# Fitting a nanobody to a mixed greasy and charged face of PurS

A surface that interleaves leucines with lysines and glutamates asks two things of a binder: cover the hydrocarbon, and leave no buried charge without a partner. That was the problem at this site on PurS, a subunit of phosphoribosylformylglycinamidine synthase from Clostridia.

Target sequence: MFEARIYISLKKGILDLEGKTVKHGLKSLGYDQVEDVKTGKYLVLTLSTADRSAAEQAVEEMCEKLLVNKVMEEYTFELREVEE

Starting nanobody (VHH): QVQLQESGGGLVQAGGSLRLSCAASGYTVSDLSNGWYRQAPGKEREFVAAILRSGFTAYADSVKGRFTISRDNAKNTVYLQMNSLKPEDTAVYYCAAYDSGLPSQLYWGQGTQVTVSS

The two are predicted to dock like this:
Amino acid sequence: MFEARIYISLKKGILDLEGKTVKHGLKSLGYDQVEDVKTGKYLVLTLSTADRSAAEQAVEEMCEKLLVNKVMEEYTFELREVEE
Amino acid sequence: QVQLQESGGGLVQAGGSLRLSCAASGYTVSDLSNGWYRQAPGKEREFVAAILRSGFTAYADSVKGRFTISRDNAKNTVYLQMNSLKPEDTAVYYCAAYDSGLPSQLYWGQGTQVTVSS
Repeated sequence: MFEARIYISLKKGILDLEGKTVKHGLKSLGYDQVEDVKTGKYLVLTLSTADRSAAEQAVEEMCEKLLVNKVMEEYTFELREVEE
Repeated sequence: QVQLQESGGGLVQAGGSLRLSCAASGYTVSDLSNGWYRQAPGKEREFVAAILRSGFTAYADSVKGRFTISRDNAKNTVYLQMNSLKPEDTAVYYCAAYDSGLPSQLYWGQGTQVTVSS
């Protein structure tokens, strides 16, 4: 089995409404040193595939088809073989 | 299909008030993060206010204490109450909705002009 850890973030230059809101919230709590806040998503998938190459391709397809908006987001992922 | 339609812009004297409305369709306003941005001529679009799904609100320093963001779930509408308006508030105001789901989606309205005369 494989564990896939997928990190999804906004591309540079894309307006991050939630990041901007959190930044202003932190500043209102007295954390004026906060210069920028970027938000993202973190997914942990367990895949029953035994082949690393097949696992990589499946993760890429899942990201392209469902998980990631390639117009405004980017992703990286890590694969780790895990016990059945 | 998600759509956002702003209204309530116009010409107002300094010190006056306006309420902007953002009528949403294709989603429920409490399910996404909603906000207002503005863009003055020759400038980058800047954050004004937001209300997150949790109800947490935040404001740009330049508008804090003068502007209030709210939502009315029954009317599926987001509001921006703008009080004590200043000439520097003159801009096109854009409603935005951010779906941080899978995948993320960002939606913009067409904008409404606010002009504050001195």

Numbering ran sequentially along each chain, without an antibody scheme. Every structure and outcome here came from computational prediction and assessment of the interface, with nothing measured. Each variant was built on, and compared with, the best design so far, called the incumbent.

## 1. Ser33Arg + Gly101Tyr

Ser33Arg + Gly101Tyr ranked worse than the starting design. Ser33 in CDR1 had hydrogen-bonded to target Glu18, and the backbone of Gly101 in CDR3 to target Lys41. Arginine could in principle pair with the glutamate, but both replacements added considerable bulk, and the model could not place the variant reliably.

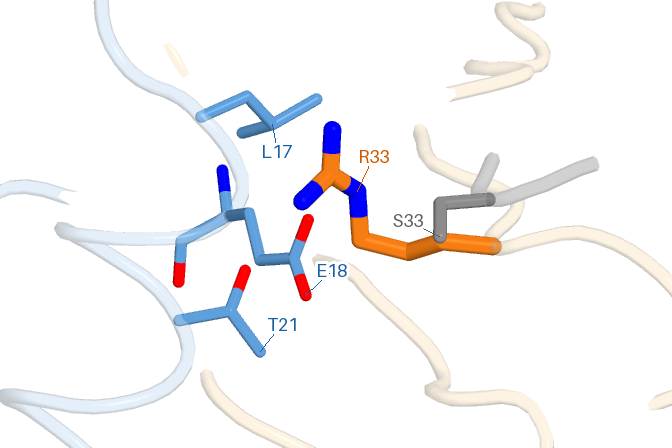
Ser33Arg beside target Leu17, Glu18 and Thr21, with the old side chain gray, the new one orange and target residues blue. In every panel, a dashed line is a polar contact in that particular model; the description keeps to bonds found in a majority of the models.

## 2. Gly35Leu + Tyr98Gly

Gly35Leu + Tyr98Gly was predicted to weaken binding. Gly35 in CDR1 had only grazed target Leu17, while Tyr98 in CDR3 had rested against Leu17 and Glu18. No dependable pose emerged; crowding at 35 and lost packing at 98 were both plausible causes.

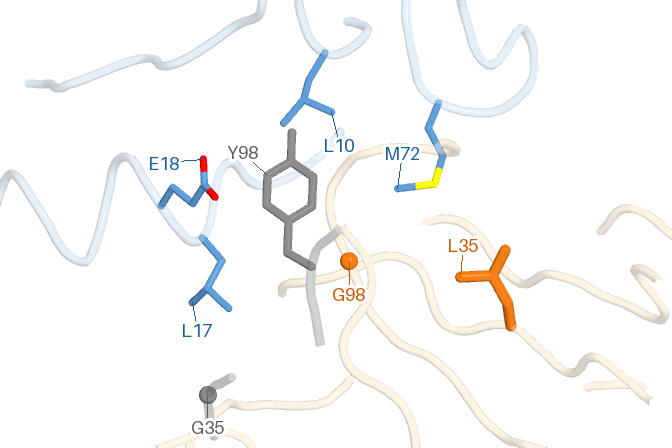
Tyr98Gly and Gly35Leu with target Leu10, Leu17, Glu18 and Met72.

## 3. Ser33Ala + Ser104Arg

By the model, Ser33Ala + Ser104Arg was less likely to bind. Ser104 in CDR3 had hydrogen-bonded to target Lys41 and Glu73, and through its backbone to Asn69 and Glu73. Arginine may have been too long and too positive beside that lysine, while alanine removed the hydroxyl facing target Glu18. The resulting geometry was uncertain.

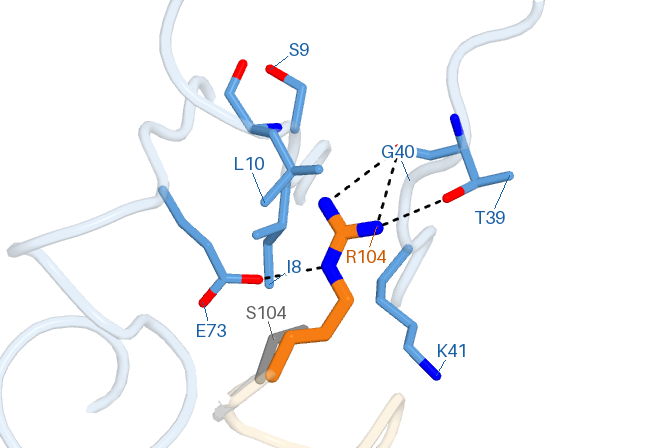
Ser104Arg among target residues including Leu10, Lys41 and Glu73.

## 4. Gln105Leu + Leu106Tyr

Gln105Leu + Leu106Tyr ranked below the incumbent. In CDR3, Gln105 had brushed target Asn69 and Met72, and Leu106 had leaned on Met72. Without a trustworthy pose, contacts could not explain the loss or assign it to either replacement.

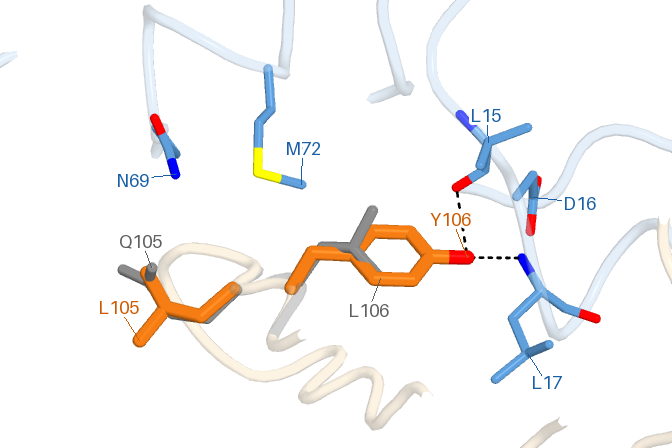
Leu106Tyr and Gln105Leu near target Leu15, Leu17, Asn69 and Met72.

## 5. Arg53His + Ser104Asp

Weaker binding was predicted for Arg53His + Ser104Asp. Arg53 in CDR2 had formed a salt bridge with target Glu18, which a shorter, mostly neutral histidine would struggle to keep. Aspartate at 104 might have suited target Lys41 but repelled Glu73. No reliable pose was available to check either inference.

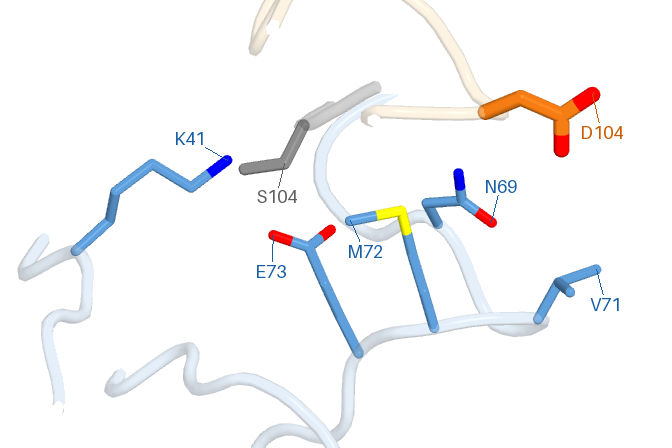
Ser104Asp, laid onto the earlier design's pose, near target Lys41, Asn69 and Glu73.

## 6. Ala96Pro + Leu102Ala

Ala96Pro + Leu102Ala ranked worse. Ala96, at the base of CDR3, had made no steady target contact, whereas Leu102 had nestled against target Lys41, Leu43 and Leu67. Alanine probably left that patch uncovered, though proline could also have distorted the backbone. The binder's placement was unresolved.

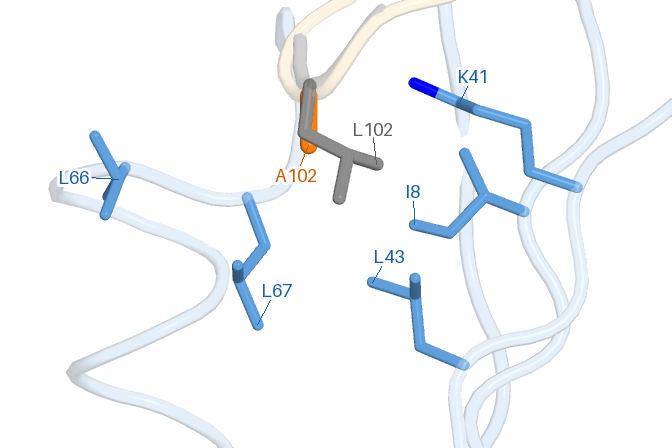
Leu102Ala facing target Ile8, Lys41, Leu43, Leu66 and Leu67.

## 7. Leu52Tyr + Gly101Tyr

The model judged Leu52Tyr + Gly101Tyr less likely to bind. Leu52 in CDR2 had lain against target Glu18 and Thr21, and Gly101 had offered its backbone to target Lys41. Either ring might have crowded a close approach, but the variant gave no credible pose.

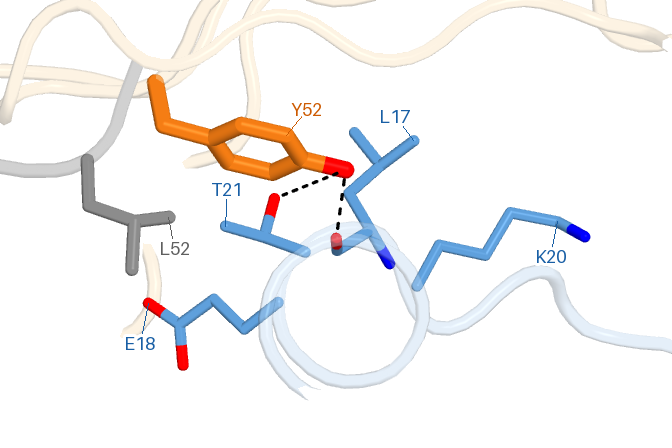
Leu52Tyr beside target Leu17, Glu18, Lys20 and Thr21.

## 8. Ser33Tyr + Gln105Trp

Ser33Tyr + Gln105Trp ranked about level with the incumbent, which was retained. Tyr33 gave up serine's hydrogen bond to target Glu18, bonded instead to Thr21 and the Leu17 backbone, and packed against all three. Trp105 merely skimmed target Asn69.

Elsewhere, binder Leu106 and Trp108 picked up target Leu17 as binder Phe47 and Ala50 lost it. Position 33 could evidently hold a large residue, and the gains and losses seemed to cancel.

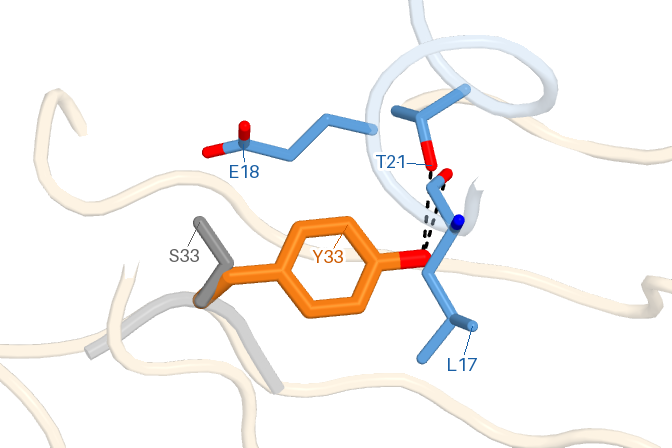
Ser33Tyr with target Leu17, Glu18 and Thr21.

## 9. Gly101Met + Leu102Ser

Gly101Met + Leu102Ser was expected to weaken binding. Methionine added bulk where glycine's backbone had met target Lys41, and serine put a small polar group where leucine had covered target Leu43 and Leu67. Either could have been costly; the pose was too uncertain to tell.

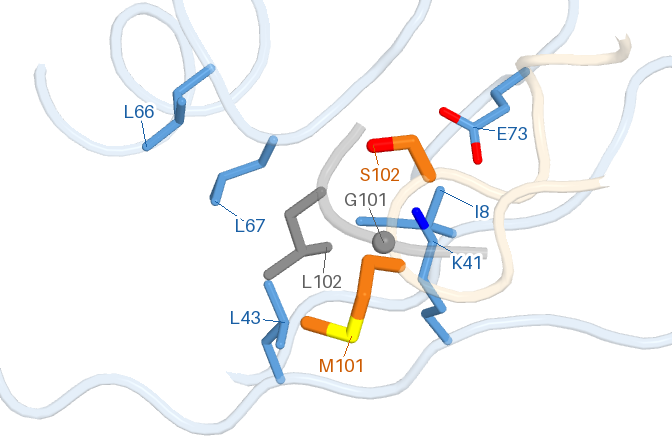
Leu102Ser and Gly101Met, laid onto the earlier design's pose, near target Lys41, Leu43 and Leu67.

## 10. Leu52Tyr + Ser104Gln

Leu52Tyr + Ser104Gln fell below the incumbent in rank. Glutamine could still hydrogen-bond, but perhaps overshot the spot between target Lys41 and Glu73 that serine had fitted. Tyrosine again displaced the leucine lying on target Glu18 and Thr21, and no firm pose separated their effects.

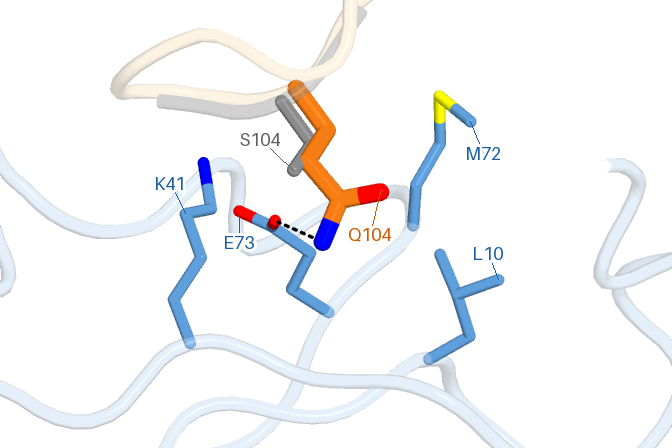
Ser104Gln with target Leu10, Lys41, Met72 and Glu73.

## 11. Ser33Asn + Leu106Phe

Ser33Asn + Leu106Phe came out less likely to bind in the model. The original residues had contacted target Glu18 and Met72, respectively. Although one replacement stayed polar and the other hydrophobic, the complex could not be modelled with confidence, and the cause remained unclear.

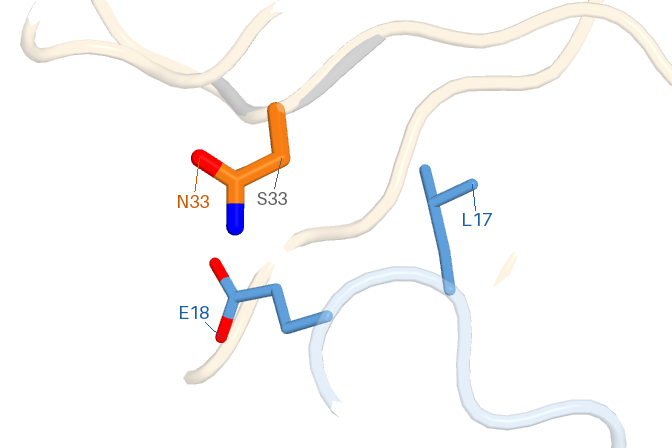
Ser33Asn, laid onto the earlier design's pose, beside target Leu17 and Glu18.

## 12. Ser104Val

Ser104Val alone ranked worse. Valine put a branched hydrocarbon where serine's hydroxyl had bonded to target Lys41 and Glu73. No convincing pose resulted, but this isolated replacement suggested, in line with the arginine, aspartate and glutamine variants, that the position needed something both small and polar.

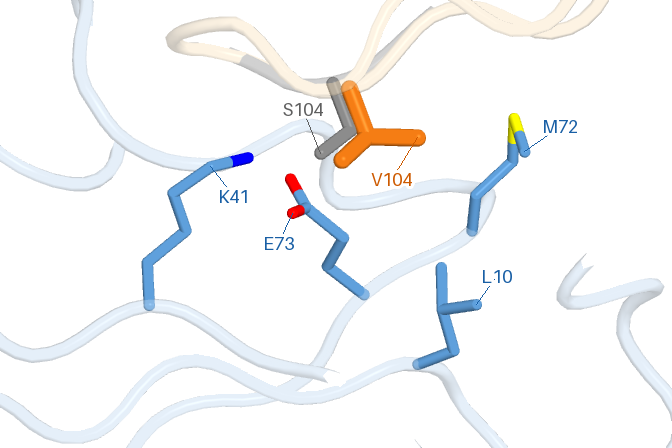
Ser104Val with target Leu10, Lys41, Met72 and Glu73.

## 13. Tyr98Val

Tyr98Val left predicted binding essentially unchanged and was not adopted. Valine kept the contact with target Leu17 but lost Glu18, which gained a hydrogen bond from binder Ser100. Binder Phe47 slipped off target His24, and binder Ala50 off Thr21. The aromatic ring at 98 appeared dispensable.

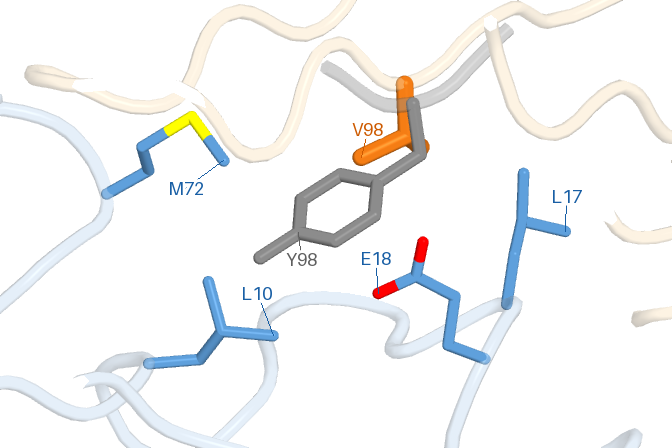
Tyr98Val near target Leu10, Leu17, Glu18 and Met72.

## 14. Tyr59Ile + Pro103Leu

Tyr59Ile + Pro103Leu was predicted to weaken binding. The backbone of Tyr59 in CDR2 had hydrogen-bonded to target His24, and Pro103 in CDR3 had sat against target Val68 and Asn69. Losing proline's rigidity may have loosened the loop, though the pose was unreliable and neither replacement was tested alone.

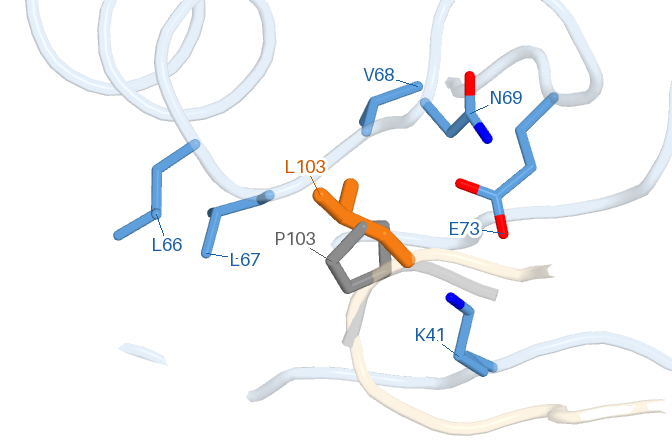
Pro103Leu near target Leu67, Val68, Asn69 and Glu73.

## 15. Leu102Phe

Leu102Phe ranked better and became the incumbent. Phenylalanine kept leucine's contacts with target Lys41, Leu43 and Leu67 and also reached Ile8, while framework Arg45 of the binder came against target Leu15. The broader ring probably filled this hydrophobic patch more completely, consistent with the losses in variants carrying alanine or serine here.

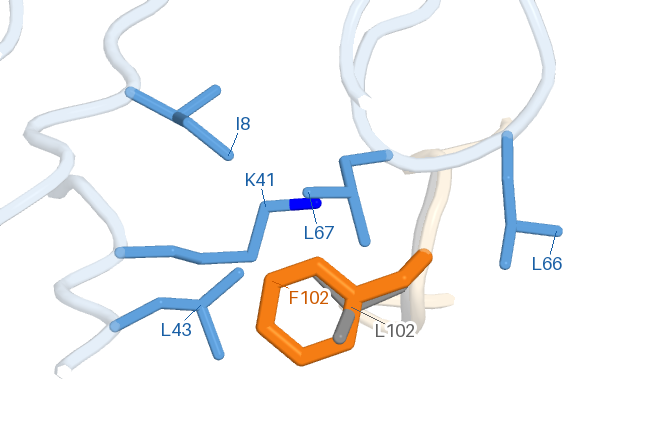
Leu102Phe facing target Ile8, Lys41, Leu43, Leu66 and Leu67.

## 16. Ala50Gly + Leu106Tyr

Ala50Gly + Leu106Tyr was predicted to strengthen binding, and both replacements were carried forward. Glycine in CDR2 largely surrendered alanine's packing on target Leu17 and Thr21. Tyr106 kept target Met72, extended to Leu15 and Leu17, and hydrogen-bonded to the Leu17 backbone. Binder Asp61 gained a salt bridge to target Lys27, and binder Phe47 gained contact with target Thr21 as binder Phe56 lost it.

Removing the methyl may have let the surfaces settle differently. Leu106Tyr had ranked worse alongside Gln105Leu, so its value seemed to depend on context, and neither replacement could take sole credit.

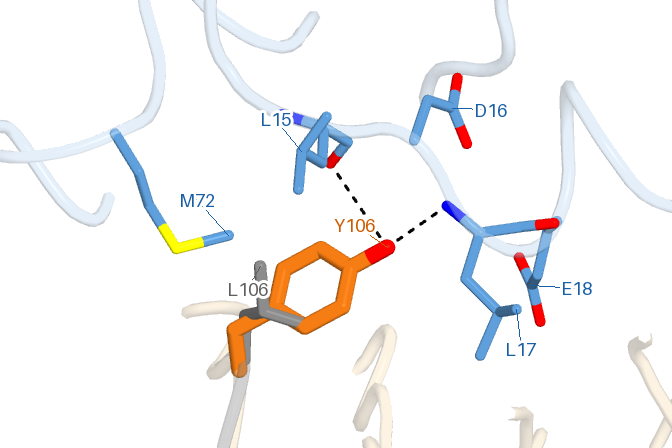
Leu106Tyr with target Leu15, Asp16, Leu17, Glu18 and Met72.

## 17. Asn34Met + Tyr98Val

By the model, Asn34Met + Tyr98Val was more likely to bind, and it became the incumbent. Met34 in CDR1, like asparagine, hardly met target Leu17. Tyr98 had by then been touching target Glu18 and Met72; valine touched Leu17 and Glu18, and binder Ser100 gained a hydrogen bond to Glu18.

Binder Tyr106 left target Leu15 and Leu17 to pack against Leu10 and hydrogen-bond to Glu73, perhaps using room vacated by the ring at 98. Tyr98Val had been neutral earlier, so the gain could have reflected this new neighbor, Met34, or both.

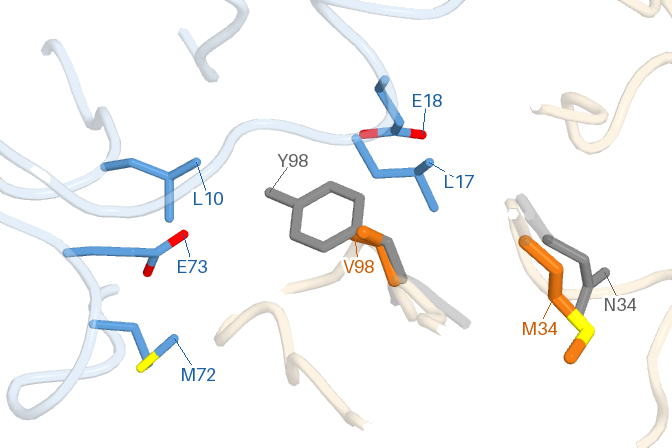
Tyr98Val and Asn34Met with target Leu10, Leu17, Glu18, Met72 and Glu73.

## 18. Gln105Ser

Gln105Ser made no appreciable difference to the ranking, and the incumbent stayed. Both side chains only grazed target Asn69, suggesting that position 105 contributed little directly.

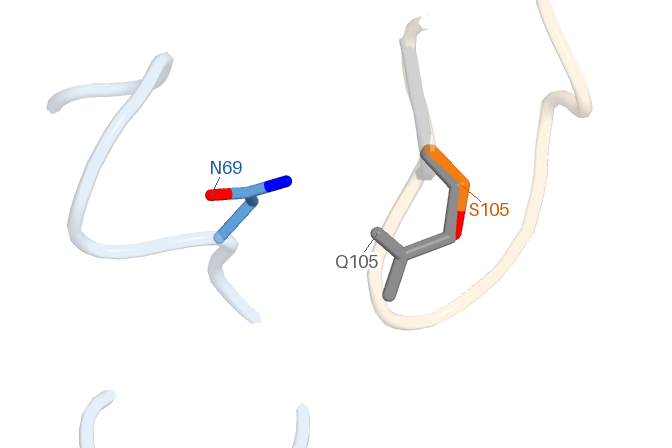
Gln105Ser beside target Asn69.

## The resulting design and the target's preferences

The best design was variant 17, carrying Asn34Met + Ala50Gly + Tyr98Val + Leu102Phe + Leu106Tyr. It ranked far better than the start, although its predicted interface was only moderately confident.

Final sequence: QVQLQESGGGLVQAGGSLRLSCAASGYTVSDLSMGWYRQAPGKEREFVAGILRSGFTAYADSVKGRFTISRDNAKNTVYLQMNSLKPEDTAVYYCAAVDSGFPSQYYWGQGTQVTVSS

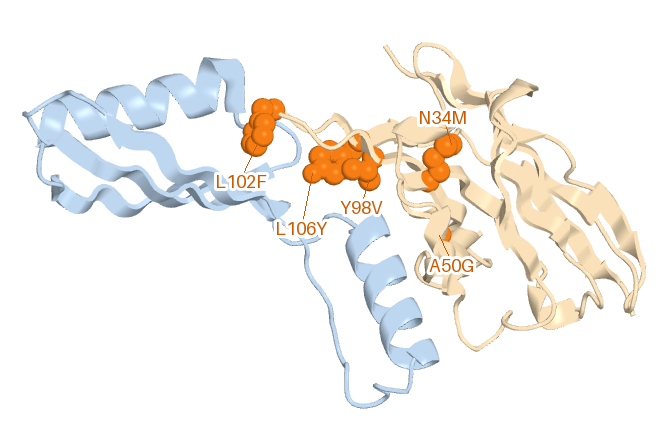
The final complex, with the target pale blue, the binder pale orange and side chains that differ from the start as orange spheres.

The predictions favored a CDR3 with a large hydrophobe, phenylalanine, at 102 against target Lys41, Leu43 and Leu67, and a small hydroxyl residue, serine, at 104 beside Lys41. Gly101 and Pro103 were retained around the phenylalanine. Tyr106 reached target Leu10, Met72 and Glu73 in the company of compact Val98, Gly50 and Met34, a combination whose parts were not fully separated.

Outside that loop, binder Tyr37, Arg45, Phe47 and Trp108 covered the target's Leu15 and Leu17 region, and binder Leu52 packed against target Glu18 and Thr21. The target's charges found polar partners: binder Ser33 and Ser100 for Glu18, and binder Asp61 for Lys27.

The clearest thing to avoid, by the predictions, was replacing Ser104, whether with a greasy, longer or charged side chain. Shrinking 102, adding bulk at 101 and putting tyrosine at 52 also looked unfavorable, though only on evidence from paired replacements.